Designing a minibinder against a bacterial DUF3047 domain-containing protein

This site on a bacterial DUF3047 domain-containing protein poses a problem of mixed chemistry. Leucines on its strands lie among arginines and glutamates, so a binder must cover a hydrophobic surface while accommodating charges of both signs.

Target sequence: MPLARWSTDSAEIVERIAFRLRAEAPANSRLLLWARHGRSVLLHLTSLRVSIRNGWLLANLLVETEPTGRRLLQFVLYLGDDGDSDGTRAGATIHTDSREGGQLVQLWGEDLQRAVWDGVLDIVEGSLHLAESRHRGLPLSLLGFSCSGNQLHVDIQAGEGA

Starting binder sequence: SRVERIIDRVEKAFAESNGELNEEVERLVKEAIKAFEEEGSDDELLRSYLHDLLEAVEGEDPRVFAFLLKQTKNYLKANS

Co-folded model of the target and the binder:
Amino acid sequence: MPLARWSTDSAEIVERIAFRLRAEAPANSRLLLWARHGRSVLLHLTSLRVSIRNGWLLANLLVETEPTGRRLLQFVLYLGDDGDSDGTRAGATIHTDSREGGQLVQLWGEDLQRAVWDGVLDIVEGSLHLAESRHRGLPLSLLGFSCSGNQLHVDIQAGEGA
Amino acid sequence: SRVERIIDRVEKAFAESNGELNEEVERLVKEAIKAFEEEGSDDELLRSYLHDLLEAVEGEDPRVFAFLLKQTKNYLKANS
């Protein structure tokens, strides 16, 4: 049984993902250029949107490459729904509607996926930190996290982990 | 078009500064936006490119500017 549940909405998730995408860029950057192997992708950071569904977190980001122009990429994270506390190992996929988008995902997908995941994990770690500050001296661990009710839920238990 | 000719001048000025952003490049980008507005165009994508170019020069980001300049020129050639 969880000691605490922390819930957050899509706005905070957007902020954390954008923070991770920016890395060392200025905090208010709206356009971010990634370059690798003679190829470039421009990220439109203010286009980032997060939708939360039962069991799923979807993040959409507008990117731009030569010659394809602007493409919408969708990241789909499988997190499980409310009542599933086994800490479902999350998977992530990136969807696009074109062959050129698939090549873009092949080149940049791992870095983009990592930024999205690290943004979500920042929230999970932050929730544990908040619980630790409220329950000083009690060892705490992550029970699991899930998506339902248009929120990301982080469940925390007493003890050093299951 | 007049916007396309001004963007050609932007490209030349940017190249002459060895890929550095300066007041001349900024002035020319602002001139292109003014010409675009005076033409009364409803080309929302071109408007977006021009304003993104201005943001990149004001933010002193020559790598983003160079990328956007290339995209803008390609768009103008495809739609001329």

The 80-residue binder meets the site with helices 3 and 4. All structures here are modeled, and every effect on binding is a prediction rather than a measurement. Each variant is built on, and compared with, the current lead, initially the starting design.

1. Phe67→Leu and Lys70→Ala alter binder helix 4. Phe67 packs against target Leu33, Ser40, Leu42, Glu64 and Thr65, while Lys70 forms a salt bridge with target Glu66. Predicted affinity decreases sharply, and no reliable binding pose emerges. Shrinking a broadly packed ring and removing a charge pair could each contribute.

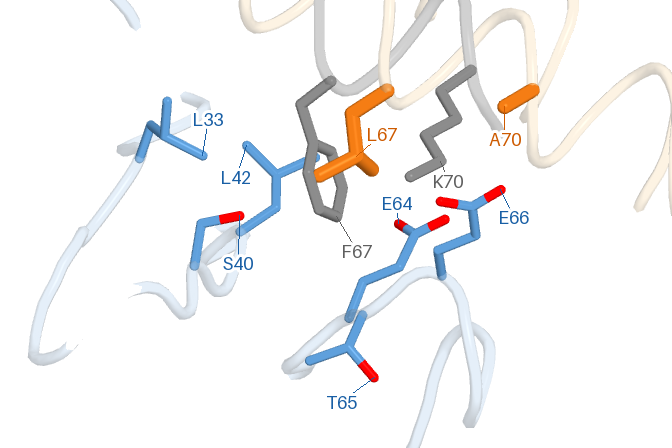
Phe67→Leu and Lys70→Ala near target Leu33, Leu42, Glu64 and Glu66, with old side chains gray, new ones orange and target residues blue. Each close-up shows one of several predicted models, with close polar atoms joined by dashes; the discussion ignores those that don't recur across predictions.

2. Arg63→Asp changes a helix 4 residue that grazes target Leu33 and Ala35, and Phe67→Ser replaces the same ring. The pair is strongly disfavored by the calculation. The model cannot place this binder with confidence, plausibly because a small, polar serine leaves the target leucines uncovered.

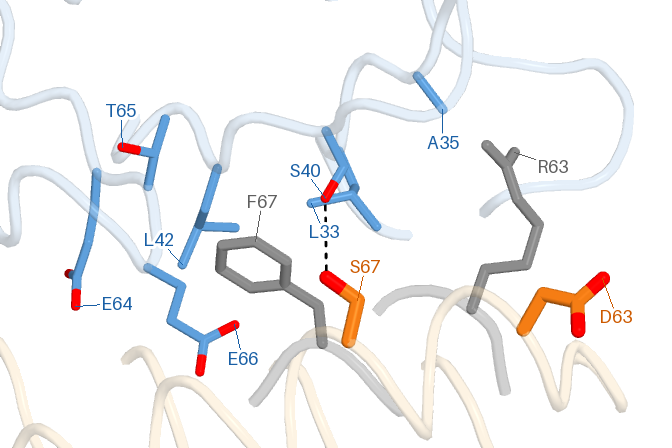
Phe67→Ser and Arg63→Asp near target Leu33, Ala35 and Leu42.

3. Glu55→Lys reverses a helix 3 charge lying against target Arg30, and Val64→Thr alters a helix 4 residue resting on target Leu31 and Leu42. Predicted affinity is much lower, with no dependable pose. Lysine may repel the arginine, and threonine would bring a hydroxyl into a hydrophobic contact.

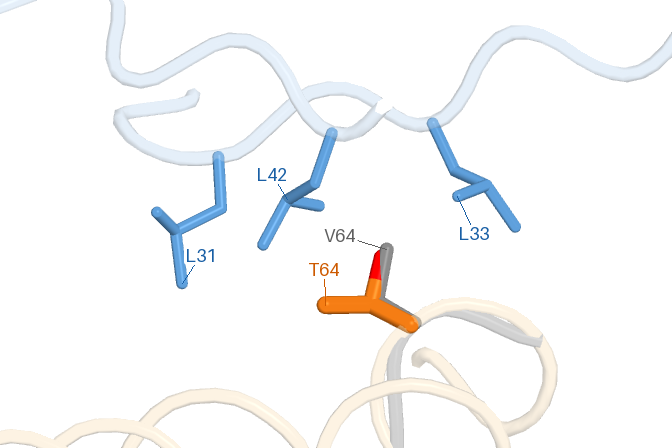
Val64→Thr, superimposed on the earlier design's pose, near target Leu31, Leu33 and Leu42.

4. Arg5→Glu in helix 1 and Asn74→Lys in helix 4 replace residues with no stable target contact. Predicted affinity increases substantially, and this variant becomes the current lead. Lys74 hydrogen-bonds to the backbone of target Glu66, while Glu5 makes no lasting contact. The longer, positive side chain at this acidic edge is the likelier cause, although it is not tested alone.

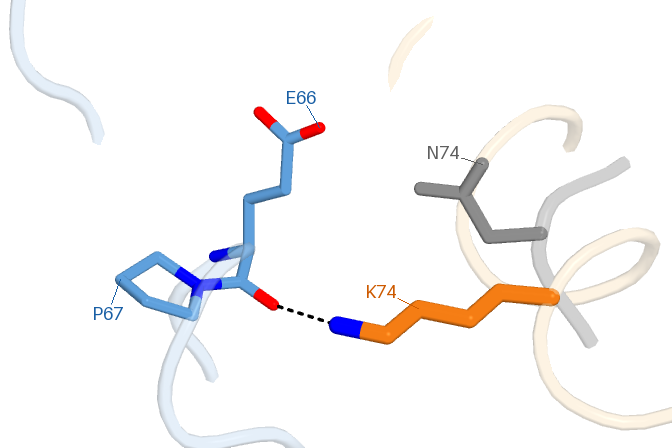
Asn74→Lys beside target Glu66 and Pro67.

5. Lys34→Ala in helix 2 and His51→Tyr in helix 3 also change residues without a consistent target contact. Predicted affinity is essentially unchanged, and neither substitution is kept. Tyr51 only brushes target Arg30 and Ala34 remains out of contact, so the interface gains little.

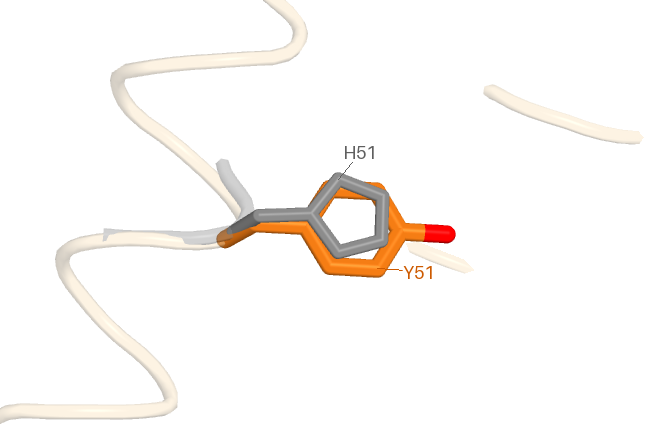
His51→Tyr, with no target residue near enough to draw.

6. Leu45→Phe and Leu68→Phe enlarge binder residues that contact target Arg70 and Leu42, respectively. The predicted effect is strongly negative. No pose is well supported, which suggests that at least one of these positions lacks room for a rigid ring.

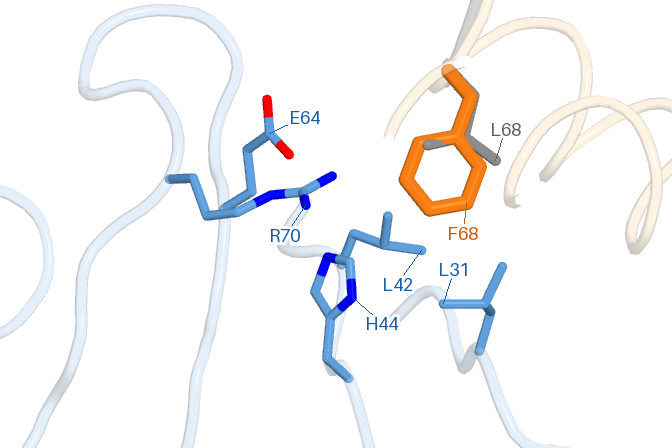
Leu68→Phe, superimposed on the earlier design's pose, near target Leu42, His44 and Arg70.

7. Ala15→Glu in helix 1 and Gly59→Ser in helix 3 alter residues with no persistent contact, while Leu68→Val shortens the side chain against target Leu42. Predicted affinity is higher, and all three pass into the current lead. Ser59 lightly touches target Ser29, Val68 only grazes target Leu42, and Glu15 stays off the interface. These faint contacts do not explain the gain.

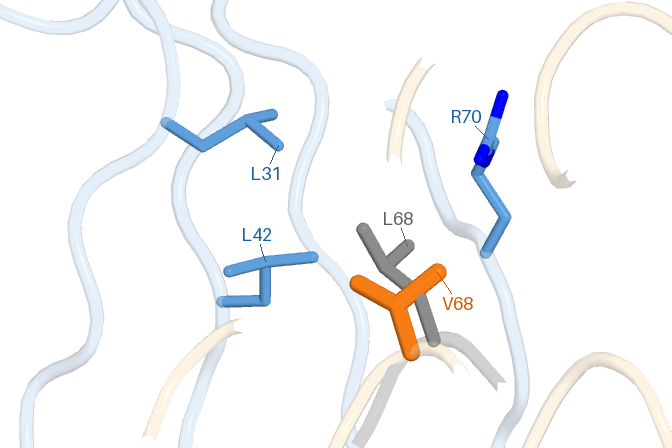
Leu68→Val near target Leu31, Leu42 and Arg70.

8. Phe67→Leu again replaces the ring over target Leu33 and Leu42, now with Gln71→Met, which changes a hydrogen-bond partner of target Glu64. The calculation strongly disfavors this variant. Leu67 makes only glancing contacts, and Met71 lies against target Glu64 and Glu66 without the hydrogen bond. Binder Tyr49 loses its packing on target Glu64, and the salt bridge to target Glu66 passes from binder Lys70 to Lys74. Leucine appears too small to substitute for the ring, though the lost hydrogen bond may also matter.

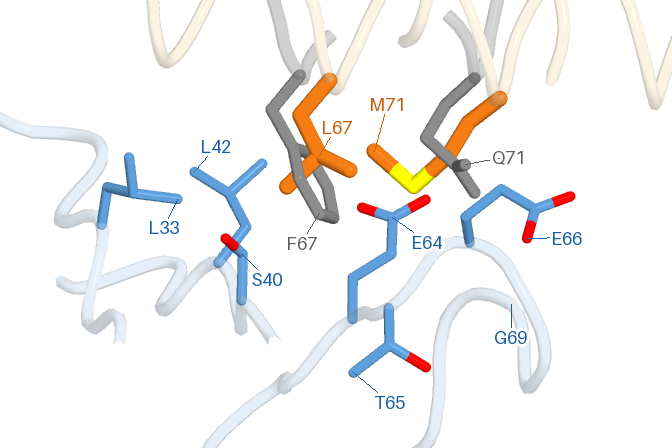
Phe67→Leu and Gln71→Met near target Leu33, Leu42, Glu64 and Glu66.

9. Glu4→Gln and Phe14→Leu in helix 1, with Tyr75→His in helix 4, change residues that have no regular contact with the target. The predicted effect is neutral, and the current lead stands. The replacements likewise stay clear of the interface.

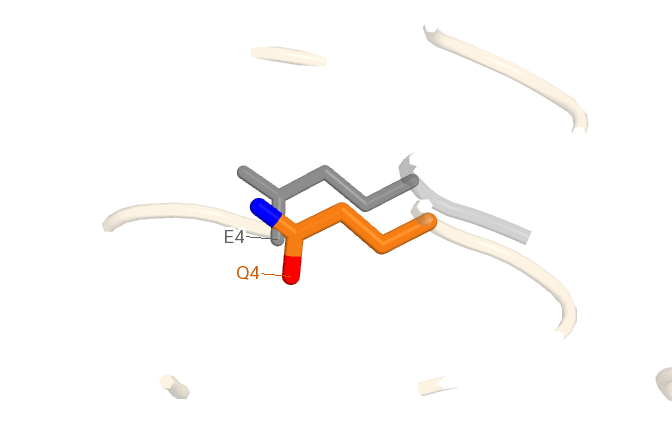
Glu4→Gln, with no target residue within drawing range.

10. Leu45→Pro replaces the helix 3 residue against target Arg70, and Lys74→Asp replaces the donor to the target Glu66 backbone. Predicted affinity decreases markedly. Pro45 loses the contact, and Asp74 puts a negative charge close to target Glu66. Charge repulsion and proline's tendency to disrupt helices are both plausible causes.

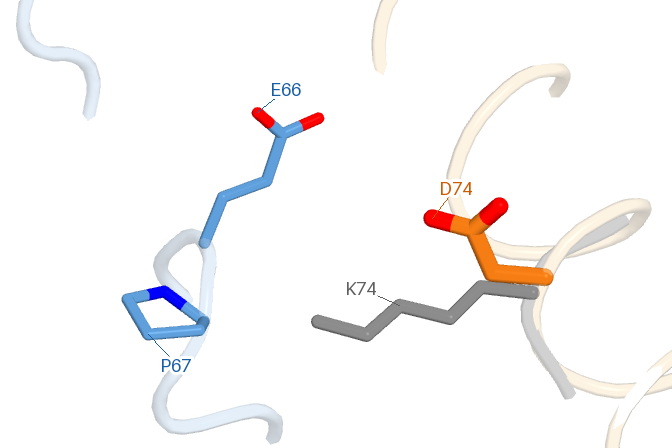
Lys74→Asp beside target Glu66 and Pro67.

11. Ser48→Ala removes a helix 3 hydroxyl that hydrogen-bonds to target Arg70, and Arg63→Glu reverses a charge at the fringe of target Leu33. Predicted affinity is far lower. Ala48 scarcely reaches the target arginine, while Glu63 keeps a marginal contact. The missing hydrogen bond is the visible change, but the added negative charge may also be unwelcome near the target's glutamates.

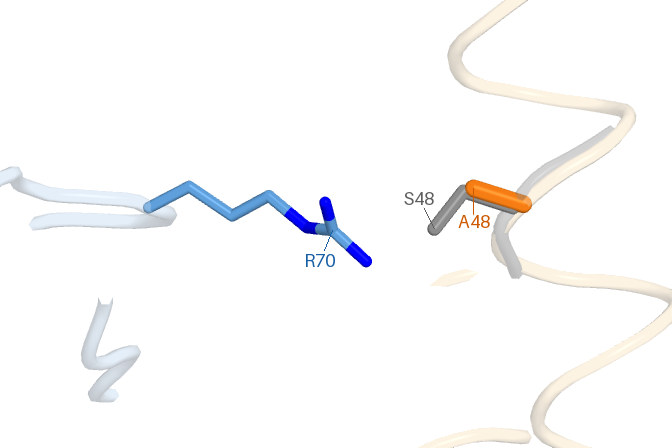
Ser48→Ala beside target Arg70.

12. His51→Asp, Glu55→Asp and Val64→Met are combined. Binder His51 skims target Arg30, Glu55 hydrogen-bonds to that arginine's backbone and packs against it and target Leu31, and Val64 sits on target Leu31 and Leu42. The predicted effect is large and negative. Asp51 remains peripheral, Asp55 trades its contacts for a salt bridge with target Arg30, and Met64 extends to target Leu32 and Leu33 as well. The new contacts apparently fail to compensate for glutamate's reach or valine's compact fit.

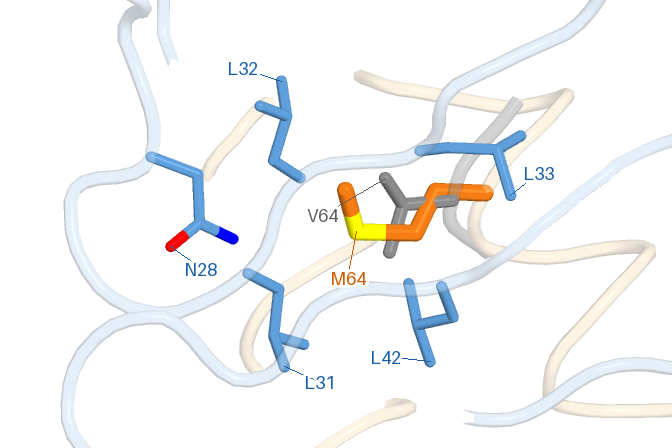
Val64→Met near target Leu31, Leu32, Leu33 and Leu42.

13. His51→Tyr and Ser59→Ala change light contacts with target Arg30 and Ser29. Alongside them, Asp52→Leu replaces a helix 3 residue that bridges target Arg30 and Arg70 and lies against target Leu31. Predicted affinity is lower. The binder shifts, placing Leu52 on target Leu32 and Leu42, Ala59 on target Leu31, and Tyr51 out of contact. Binder Ser48 exchanges target Arg70 for His44 and Thr46, and binder Glu55 releases target Arg30. Since Tyr51 appears tolerated in variant 5, the lost salt bridges are a likelier cause.

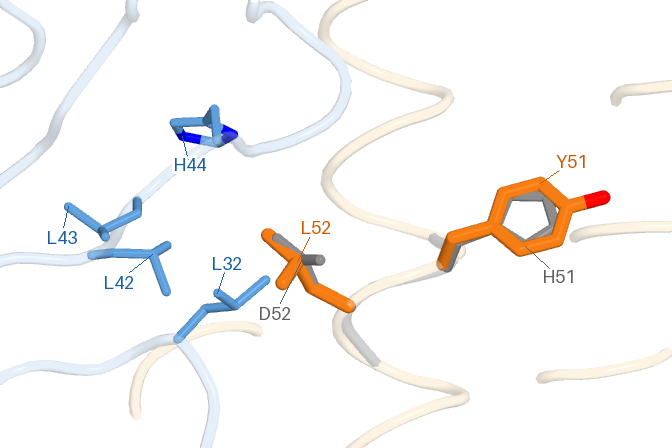
Asp52→Leu and His51→Tyr, with the old binder superimposed on the new pose, near target Leu32, Leu42 and His44.

14. Asn18→Gly changes a binder loop residue with no sustained contact, and Lys70→Arg changes the salt-bridge partner of target Glu66. The pair is favored by the calculation and is carried forward in the current lead. Binder Arg70 keeps the bridge, and binder Phe67 and Gln71 gain packing against target Glu66. Arginine's broad charged group may position the glutamate better, while Gly18, still out of contact, could ease the loop's turn.

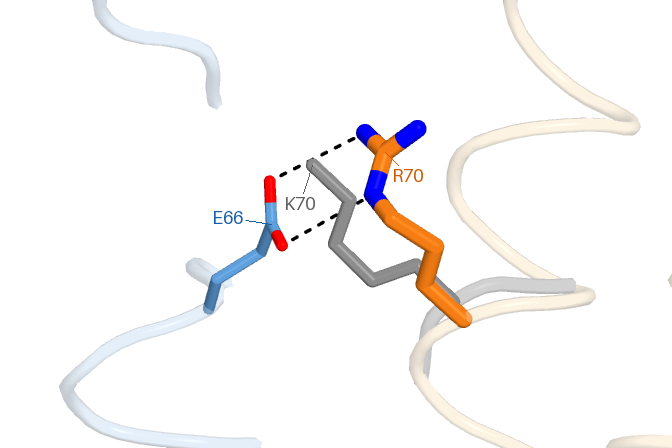
Binder Lys70→Arg beside target Glu66.

15. Asp52→Leu again removes the acid between target Arg30 and Arg70, this time with Lys74→Asn, which restores the original residue in place of the donor to target Glu66. Predicted affinity decreases steeply. Leu52 retains only packing on target Leu31, and Asn74 has no stable contact. The pose moves: binder Glu44, Leu45 and Ser48 settle against target Arg30 or Leu31, while hydrogen bonds to target Ser29, Arg30 and Arg70 disappear. Polar anchors on both helices probably help hold the binder in register.

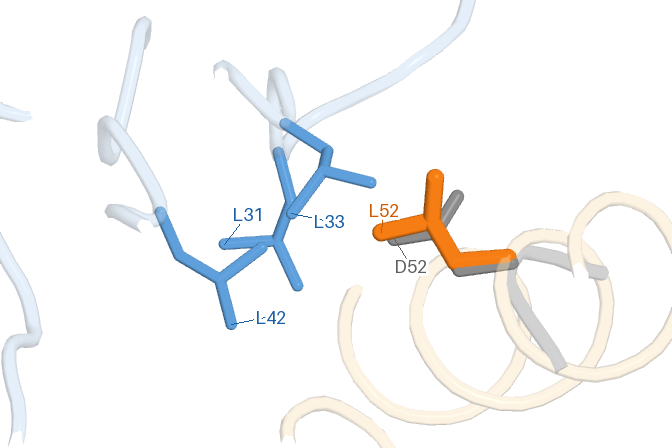
Asp52→Leu, with the old binder superimposed on the new pose, near target Leu31, Leu33 and Leu42.

16. Ser48→Glu and Asp52→Ser move an acid one turn along helix 3, replacing the hydrogen bond to target Arg70 and the bridges to both target arginines. Arg63→Lys alters a slight contact with target Leu33 and Ala35. The predicted effect is strongly negative. Glu48 pairs with target Arg70, but Ser52 only grazes target Leu31, and Lys63 stays marginal. Binder His51 and Glu55 lose hydrogen bonds to target Arg30 and Ser29, respectively. The acid seems better placed at position 52, where it reaches both arginines.

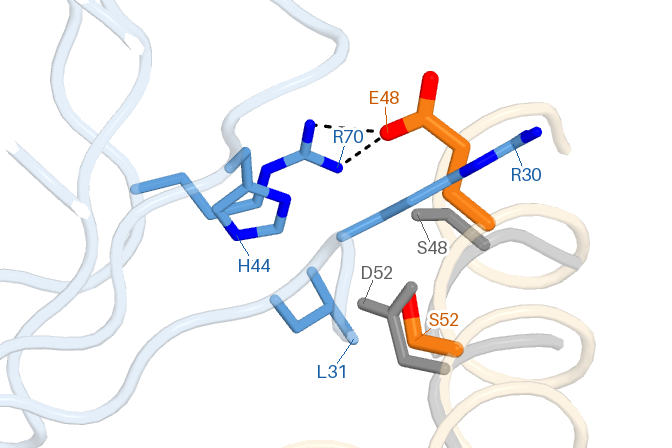
Asp52→Ser and Ser48→Glu near target Arg30, Leu31 and Arg70.

17. Glu55→Asp and Ser59→Tyr replace two binder residues that now hydrogen-bond to target Ser29. Glu55 also bonds to the target Arg30 backbone and packs on that arginine and target Leu31. Predicted affinity decreases. Asp55 forms a salt bridge with target Arg30, Tyr59 merely rests on target Ser29, and the binder His51 backbone loses its bond to target Arg30. As in variant 12, the new charge pair seems a poor exchange for hydrogen bonds to the target loop.

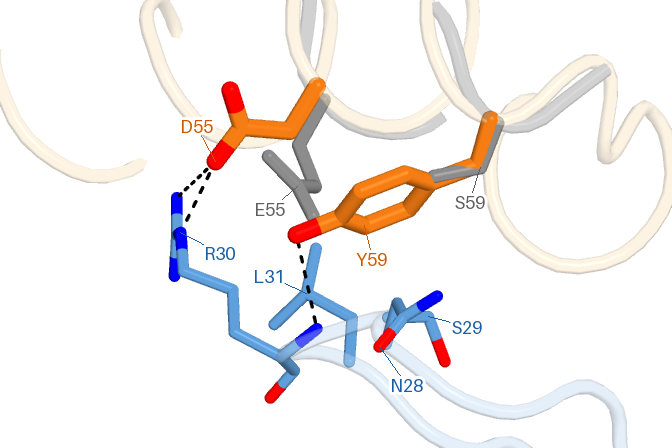
Glu55→Asp and Ser59→Tyr near target Ser29, Arg30 and Leu31.

The best design is variant 14, which carries Arg5→Glu, Ala15→Glu, Asn18→Gly, Gly59→Ser, Leu68→Val, Lys70→Arg and Asn74→Lys. Its predicted affinity is much higher than that of the starting design, and its interface is modeled with confidence.

Final binder sequence: SRVEEIIDRVEKAFEESGGELNEEVERLVKEAIKAFEEEGSDDELLRSYLHDLLEAVESEDPRVFAFVLRQTKKYLKANS

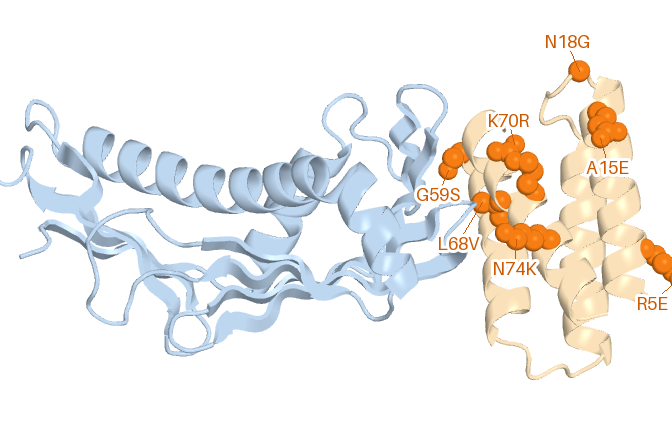
The final complex, with the target pale blue, the binder pale orange and side chains that differ from the start shown as orange spheres.

The predictions favor a hydrophobic center flanked by matched charges, although every variant combines substitutions and individual roles remain inferred. At the center, binder Phe67 supplies a ring over target Leu33 and Leu42, with compact, nonpolar residues at binder positions 64 and 68. On the target's basic side, helix 3 offers Asp52 to both arginines, Leu45 and Ser48 to target Arg70, and a long Glu55 and small, polar Ser59 to the loop at target Ser29 and Arg30. On the acidic side, binder Tyr49 and Gln71 hydrogen-bond to target Glu64, while positive binder Arg70 and Lys74 engage target Glu66.

The calculations argue against variants that shrink binder Phe67, remove the Asp52 charge, shorten or reverse Glu55, make position 64 polar or longer, or put an acid at 74. Phenylalanines at 45 and 68, proline at 45 and replacements of Ser48 or Arg63 also appear only in disfavored variants. Extra contacts do not reliably raise predicted affinity when they come at the expense of the existing polar network.